# Side-chain swaps in a minibinder against an autotransporter domain

The target was an autotransporter domain-containing protein from an uncultured Gammaproteobacteria bacterium, possibly a single domain of the full protein. Its site lay mainly along two β-strands, one near each end of the chain, and their adjoining loops. All structures and binding outcomes described here were computed, not measured.

Target sequence: MQKGKFDLSPYARYDISHIKMKATDTLTNSESSTDEALAIGADFNYISDYKGGELTRFVNLEYKSDIRRDGTDYISKNAEQEVTMKLGMDYQVKDTSISVNYERVQATNNKAHSNGIEGSLRWKF

Starting binder, 67 residues: SLIIILSFEITYRSKNGTSTTLAIIITLNEGEVSLSYRFRYDDDDDDDDDDDEIFERIRLRFYLYLQ

In silico complex, binder last:
Amino acid sequence: MQKGKFDLSPYARYDISHIKMKATDTLTNSESSTDEALAIGADFNYISDYKGGELTRFVNLEYKSDIRRDGTDYISKNAEQEVTMKLGMDYQVKDTSISVNYERVQATNNKAHSNGIEGSLRWKF
Amino acid sequence: SLIIILSFEITYRSKNGTSTTLAIIITLNEGEVSLSYRFRYDDDDDDDDDDDEIFERIRLRFYLYLQ
Repeated sequence: MQKGKFDLSPYARYDISHIKMKATDTLTNSESSTDEALAIGADFNYISDYKGGELTRFVNLEYKSDIRRDGTDYISKNAEQEVTMKLGMDYQVKDTSISVNYERVQATNNKAHSNGIEGSLRWKF
Repeated sequence: SLIIILSFEITYRSKNGTSTTLAIIITLNEGEVSLSYRFRYDDDDDDDDDDDEIFERIRLRFYLYLQ
């Protein structure tokens, strides 16, 4: 049985989003807004060898709080604060890795949530 | 260190308060590049008296990380 290593990676993140929306009304061409948010979180990684590559199983926990919300409130019910959990794995051989994760986003006001799946390819140079 | 993440998202919202998002995400870090695809399903957790319908939403995101 191979032994793995634990790694804890805390972070902070500043998000800027520019959003364009189309409504069904013919008088509305496009509405745009800029949203800003701050997030803090951590990645919890368990890194081990598997069949000649590096297998990392990870958990992410993140808290994000909006700083500014313009023009999008009528379609977003979880806009003020959100908690995110991700569960996933990454497999790296040489300079290339592939990963998949599941994510759950929960608005802290309990008005909305999301579930998602993400796949990624990564190259080192 | 600085990590630059650019994402492009398209969201379709149905009138029952659910939505589906597809995103393409490009991450640039020193000596690395990644390309990600994300599928996300959003759902309302409470009742409200408005049913909204939106044809599409396009979002561009830029992220700055500190580690």

Binder strand 3 paired with the target's C-terminal strand and binder strand 4 with its N-terminal strand, with an aspartate-rich binder loop between them. Each mutant was made from, and compared with, the incumbent, meaning the best design so far. Swaps always refer to the binder and were carried forward only where stated.

## The acidic loop and its flanking strands

The first mutant combined Asp43→Ser and Asp46→Gln. Asp43 had lain against target His113 and paired with it through backbone hydrogen bonding, while Asp46 had touched target Lys111. Predicted binding resembled that of the incumbent. Ser43 kept the backbone bond and Gln46 only grazed the target, suggesting that the lost side-chain contacts mattered little.

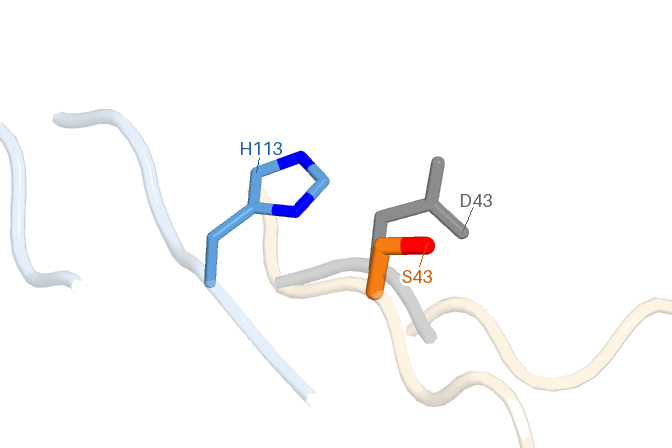
Asp43→Ser beside target His113, with the old side chain gray, the new one orange and target residues blue. Dashes in these pictures mark polar contacts in a single prediction; the discussion ignores those that don't recur across predictions.

Asp45→Ser replaced a residue hydrogen-bonded to target Gln106, Lys111, Ala112 and His113. Carrying it, the binder was essentially unchanged in modelled binding. Ser45 merely brushed target Lys111, so this elaborate loop network was apparently dispensable.

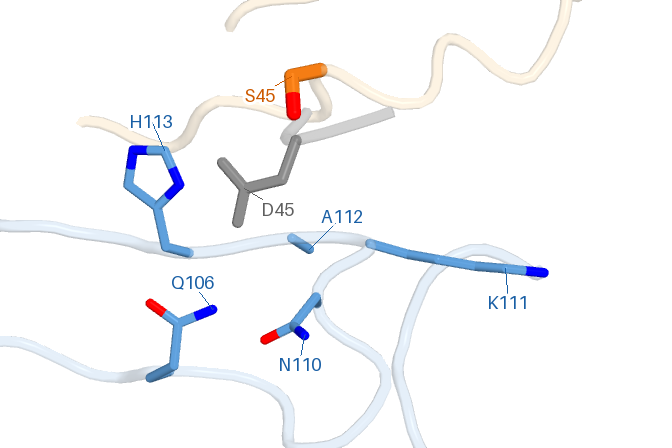
Asp45→Ser with target Gln106, Asn110, Lys111, Ala112 and His113.

Tyr37→Ile altered a residue whose backbone paired with target Gly119. With this swap, binding was predicted to be better, and the mutant became the incumbent. Ile37 made the same bond, so contacts did not explain the gain. One possibility is that β-branched isoleucine, which favors extended backbones, steadied the strand.

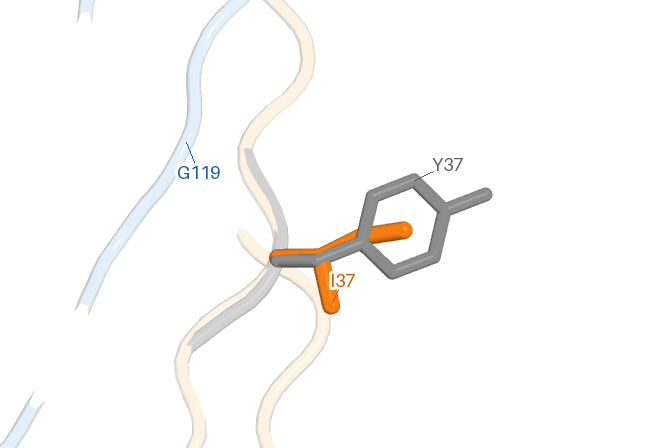
Tyr37→Ile opposite target Gly119.

Ile58→Thr changed a strand 4 residue that in this incumbent paired with target His18. On balance, computed binding was unaffected. Thr58 lost that bond and only skimmed target His18, Ile19 and Lys20, but the remaining strand pairing probably sufficed.

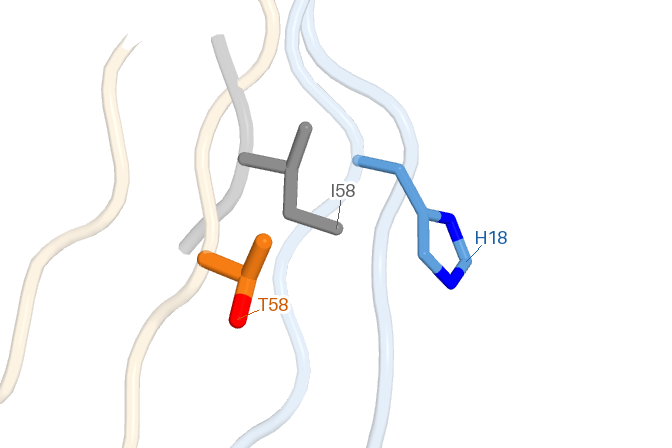
Ile58→Thr opposite target His18.

## Contacts near the target's loops

Arg13→Tyr, in binder strand 1, removed an arginine that rested against target Tyr74 and hydrogen-bonded to its backbone, close to the positive target Lys77. There was reason to expect weaker binding. Tyr13 found no lasting contact, and losing the hold on target Tyr74 may have outweighed any relief from charge repulsion.

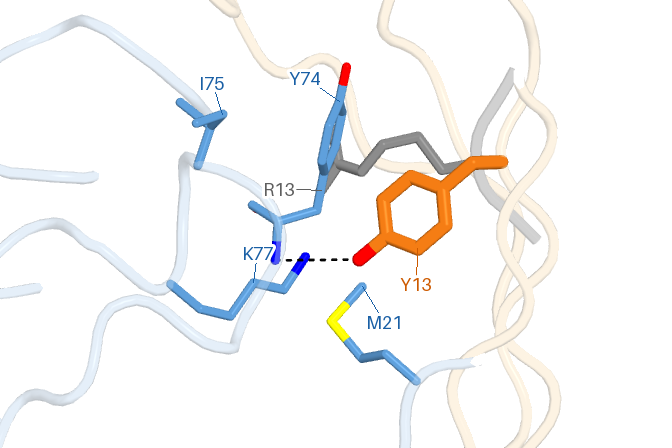
Arg13→Tyr with target Met21, Tyr74, Ile75 and Lys77.

Asp43→Asn neutralized the residue paired with, and lying against, target His113. The swap appeared inconsequential for predicted binding. Asn43 preserved these contacts and, like the earlier serine, implied that this position did not need a negative charge.

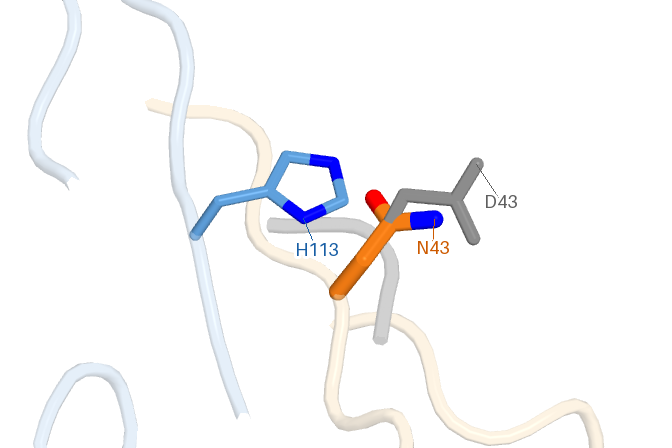
Asp43→Asn beside target His113.

## Side chains along the paired strands

Ser36→Leu replaced a small residue that sat against target Glu118 and Ser120 and hydrogen-bonded to the latter. The mutant's predicted binding trailed far behind the incumbent's. Leu36 touched the same neighbors without the hydrogen bond, probably leaving a greasy group poorly matched to a polar patch.

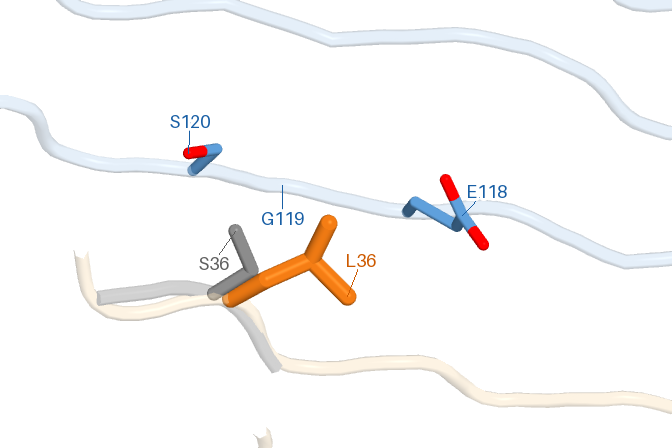
Ser36→Leu with target Glu118, Gly119 and Ser120.

Ser36→Val put a smaller hydrophobic residue in place of that same partner of target Ser120. With valine, the binder was greatly impaired in modelled binding. Val36 also met target Glu118 and Ser120 without a hydrogen bond. Because valine is compact and suits strands, the missing hydroxyl seemed a likelier shared cause than bulk alone.

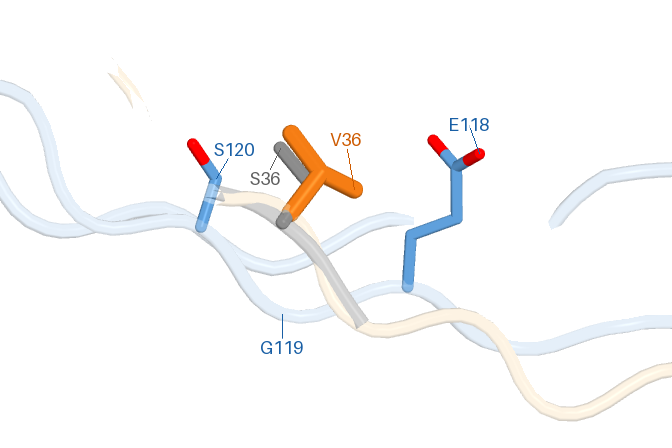
Ser36→Val with target Glu118, Gly119 and Ser120.

Ser34→Asn enlarged a residue lying against target Arg122. Binding was expected to be comparable after this swap. Asn34 kept the contact, suggesting room for another modest, neutral side chain.

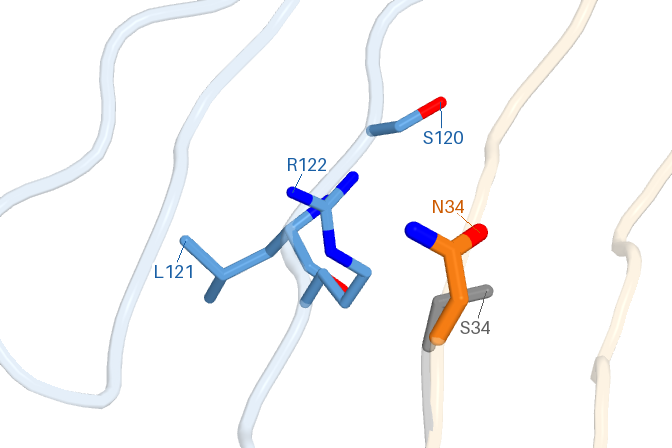
Ser34→Asn with target Ser120, Leu121 and Arg122.

Ser34→Thr and Phe55→Tyr came together, the serine having touched target Arg122 and the phenylalanine target Met21 and Tyr74. The net result was improved predicted binding, and both swaps entered the incumbent. The new residues kept those partners, while binder Tyr65 gained contact with target Ser9 and a hydrogen bond to target Asp43. Threonine's strand preference or tyrosine's more polar ring may have helped, but neither swap was tested alone.

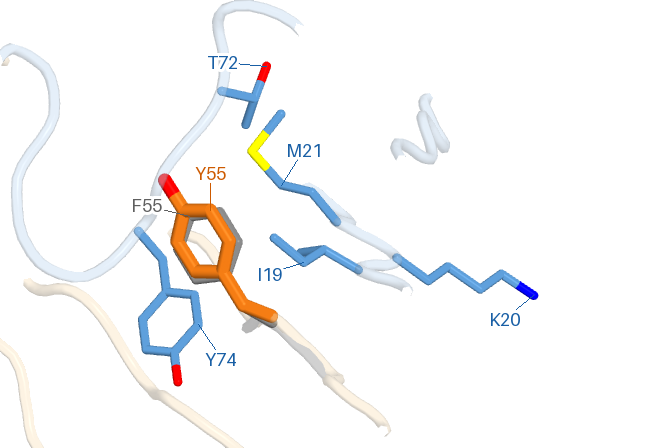
Phe55→Tyr with target Ile19, Lys20, Met21, Thr72 and Tyr74.

## The ends of strand 4

Leu66→Trp enlarged a residue that paired with target Pro10 and nestled against it and Tyr11. The prediction gave reason to expect weaker binding. Trp66 paired with target Ala12 instead, and at the strand's far end binder Ile54 replaced Asp52 as the partner of target Thr24. The register, meaning which residues face each other across the strands, had thus slipped, perhaps because the bulky indole fitted poorly in leucine's place.

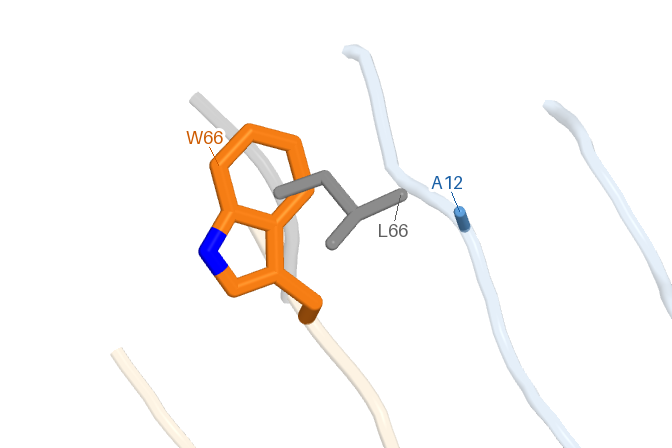
Leu66→Trp near target Ala12, with the old binder laid onto the new pose.

Glu56→Gln removed the charge from a residue paired with target Lys20. It appeared detrimental to computed binding. Gln56 paired with target Lys22 in the same shifted register. An acidic side chain plausibly suited this lysine-bearing stretch, although Glu56 had shown no salt bridge.

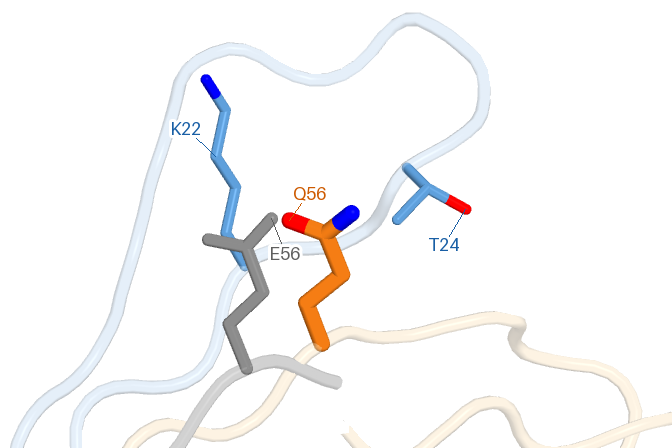
Glu56→Gln near target Lys22 and Thr24, with the old binder superposed on the new pose.

## Strand 3 and the rest of the sheet

Tyr12→Gln accompanied Thr34→Arg. Tyr12 had only grazed target Thr24, whereas Thr34 had rested against target Arg122. Predicted binding fell short of the incumbent's. Gln12 made no persistent contact, Arg34 lay against target Ser120 and Arg122, and strand 4 again shifted. Repulsion between the arginines was a plausible cause, but could not be separated from the loss of Tyr12.

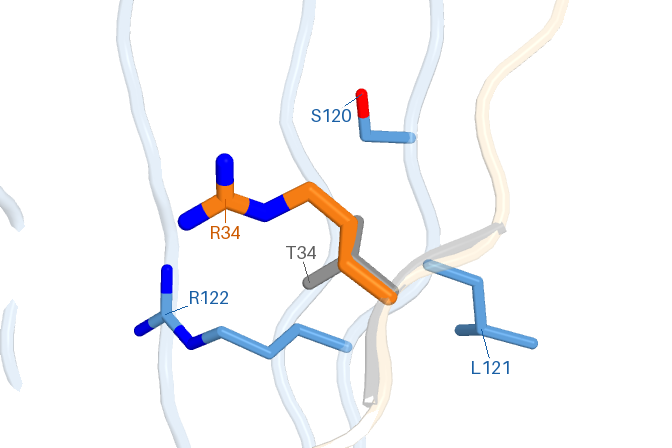
Thr34→Arg with target Ser120, Leu121 and Arg122.

Leu35→Asn made the backbone partner of target Leu121 polar. Carrying this swap, the binder was impaired in predicted binding. The pairing survived, but distant contacts disappeared, including that of binder Phe62 with target Tyr14. Losing a hydrophobic side chain may have loosened the binder's own sheet.

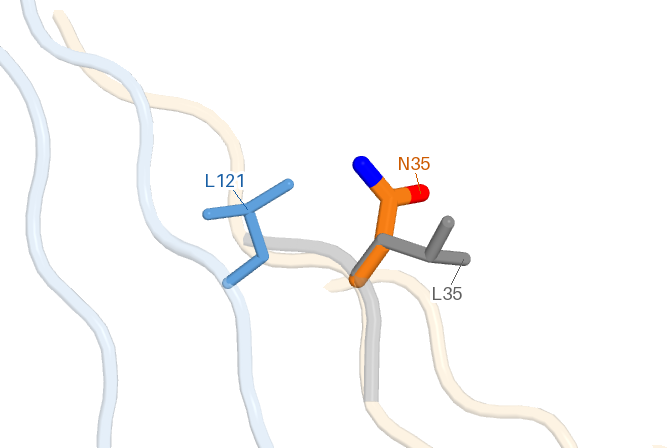
Leu35→Asn opposite target Leu121.

Ser19→Gly trimmed a strand 2 residue with no consistent target contact. Overall, modelled binding was unaffected. Gly19 likewise did not engage the target, which probably accounted for the tolerance.

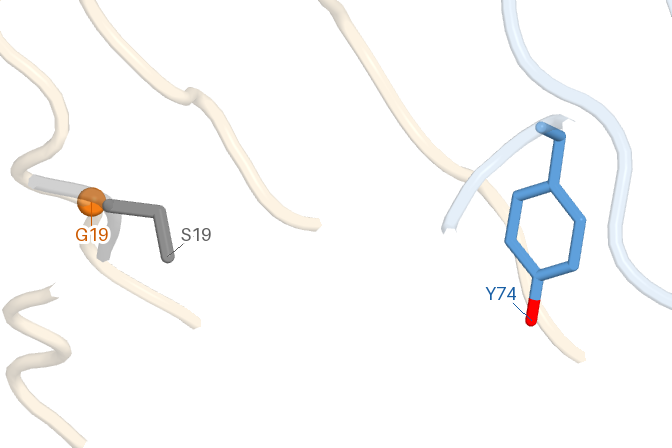
Ser19→Gly with target Tyr74.

## Around the loop and along strand 4

Arg40→Tyr was combined with Glu56→Tyr. Arg40 had formed a salt bridge with target Glu103 and a hydrogen bond with target Ser114, and Glu56 had paired with target Lys20. With both swaps, binding was expected to be poorer. Tyr40 made only glancing contact, while Tyr56 paired with target Lys22 and leaned on Thr24. Either swap could have been responsible, though the result echoed the earlier removal of Glu56.

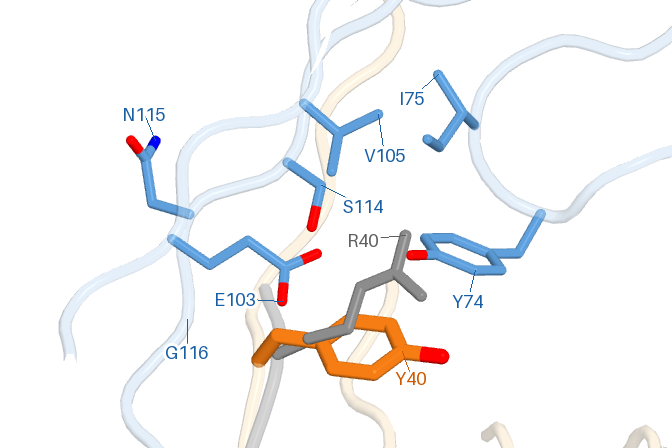
Arg40→Tyr with nearby target residues including Glu103, Ser114, Asn115 and Gly116.

Arg13→Glu and Arg61→Glu reversed two charges. Binder Arg13 by then only brushed target Tyr74, while Arg61 formed a salt bridge with target Asp15 near the positive target Arg13 and Lys64. The computation pointed to weaker binding. Glu13 scarcely reached target Lys77, and Glu61 bridged to target Arg13 but sat beside the negative Asp15. The reversal at position 61 seemingly traded one repulsion for another, although neither swap's effect was isolated.

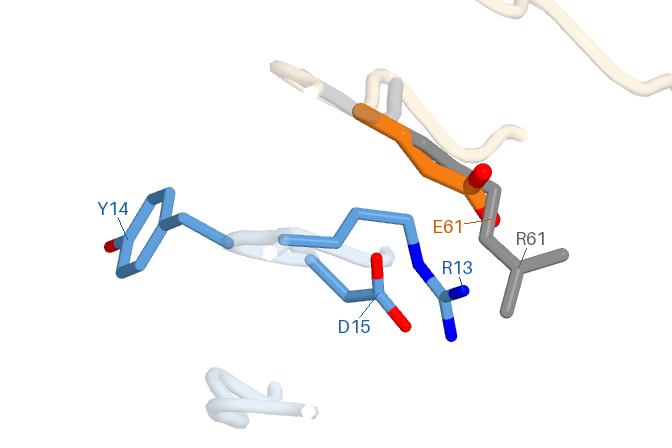
Arg61→Glu with target Arg13, Tyr14 and Asp15.

Ile54→Ala shortened a residue that paired with target Lys22 and touched Thr24. It appeared to matter little for predicted binding. Ala54 took over target Thr24 from binder Asp52. The register shift seen in several poorer mutants was therefore probably not harmful in itself.

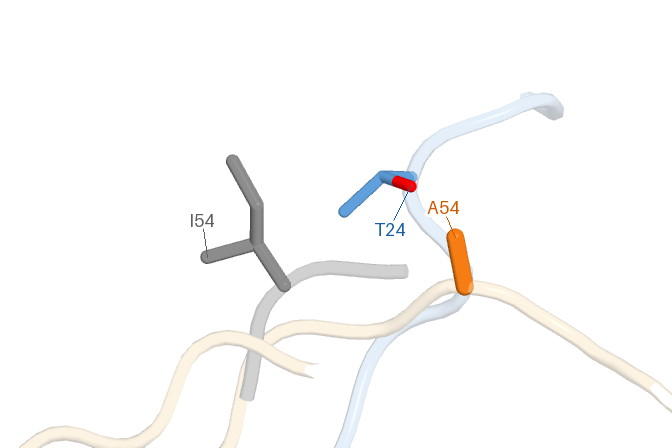
Ile54→Ala near target Thr24, with the old binder overlaid on the new pose.

Tyr41→Asn replaced an aromatic residue whose backbone paired with target Asn115. Predicted binding surpassed that of the incumbent, and the swap was kept. Asn41 retained the pairing while the pose shifted. Binder Asp46 gained a salt bridge to target Lys111 and binder Ile54 paired with target Thr24, whereas binder Arg38 and Arg40 lost their bridges to target Glu103. The gain may have come from this resettling, since the local contact did not explain it.

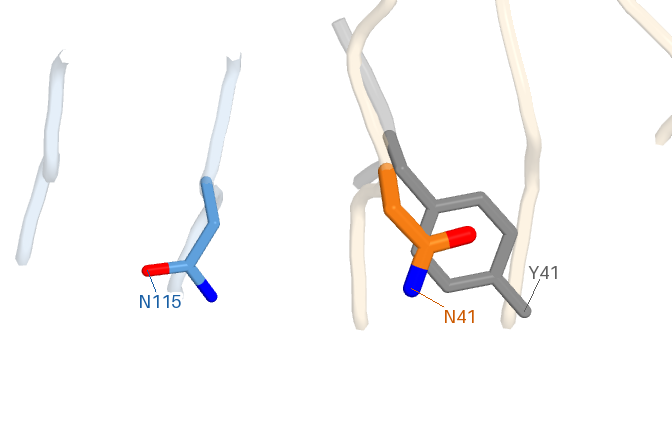
Tyr41→Asn opposite target Asn115.

## The interface as a whole

The best design carried Ser34→Thr, Tyr37→Ile, Tyr41→Asn and Phe55→Tyr. Its predicted binding was far better than that of the starting binder, and its interface was modelled with confidence.

Final binder: SLIIILSFEITYRSKNGTSTTLAIIITLNEGEVTLSIRFRNDDDDDDDDDDDEIYERIRLRFYLYLQ

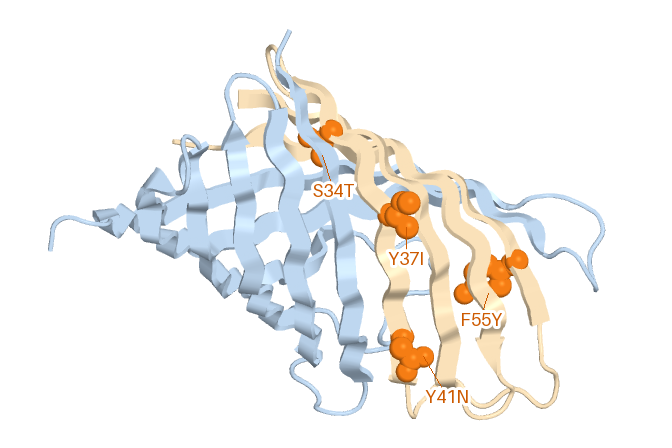
The final complex, with the target pale blue, the binder pale orange and the side chains that differ from the start as orange spheres.

The predictions favored a binder that extends the target's sheet on both sides, with binder residues 31–45 running along target Phe125 to Lys111 and binder residues 54–66 along target Thr24 to Ala12. The clearest side-chain preference was for a small hydrogen-bonding serine at binder position 36, facing target Glu118 and Ser120. Elsewhere in the binder, they favored leucine at 35 and 66, isoleucine at 37, asparagine at 41, glutamate at 56, arginine at 13 and, as a pair, threonine at 34 with tyrosine at 55. Positions 19, 43, 45, 46, 54 and 58 tolerated the swaps tried.

The predictions argued most strongly against hydrophobic residues at 36, and also against tyrosine at 13, asparagine at 35, a neutral residue at 56 and tryptophan at 66. Arginine at 34, tyrosine at 40 and glutamate at 13 or 61 were disfavored less certainly, having appeared only in double mutants.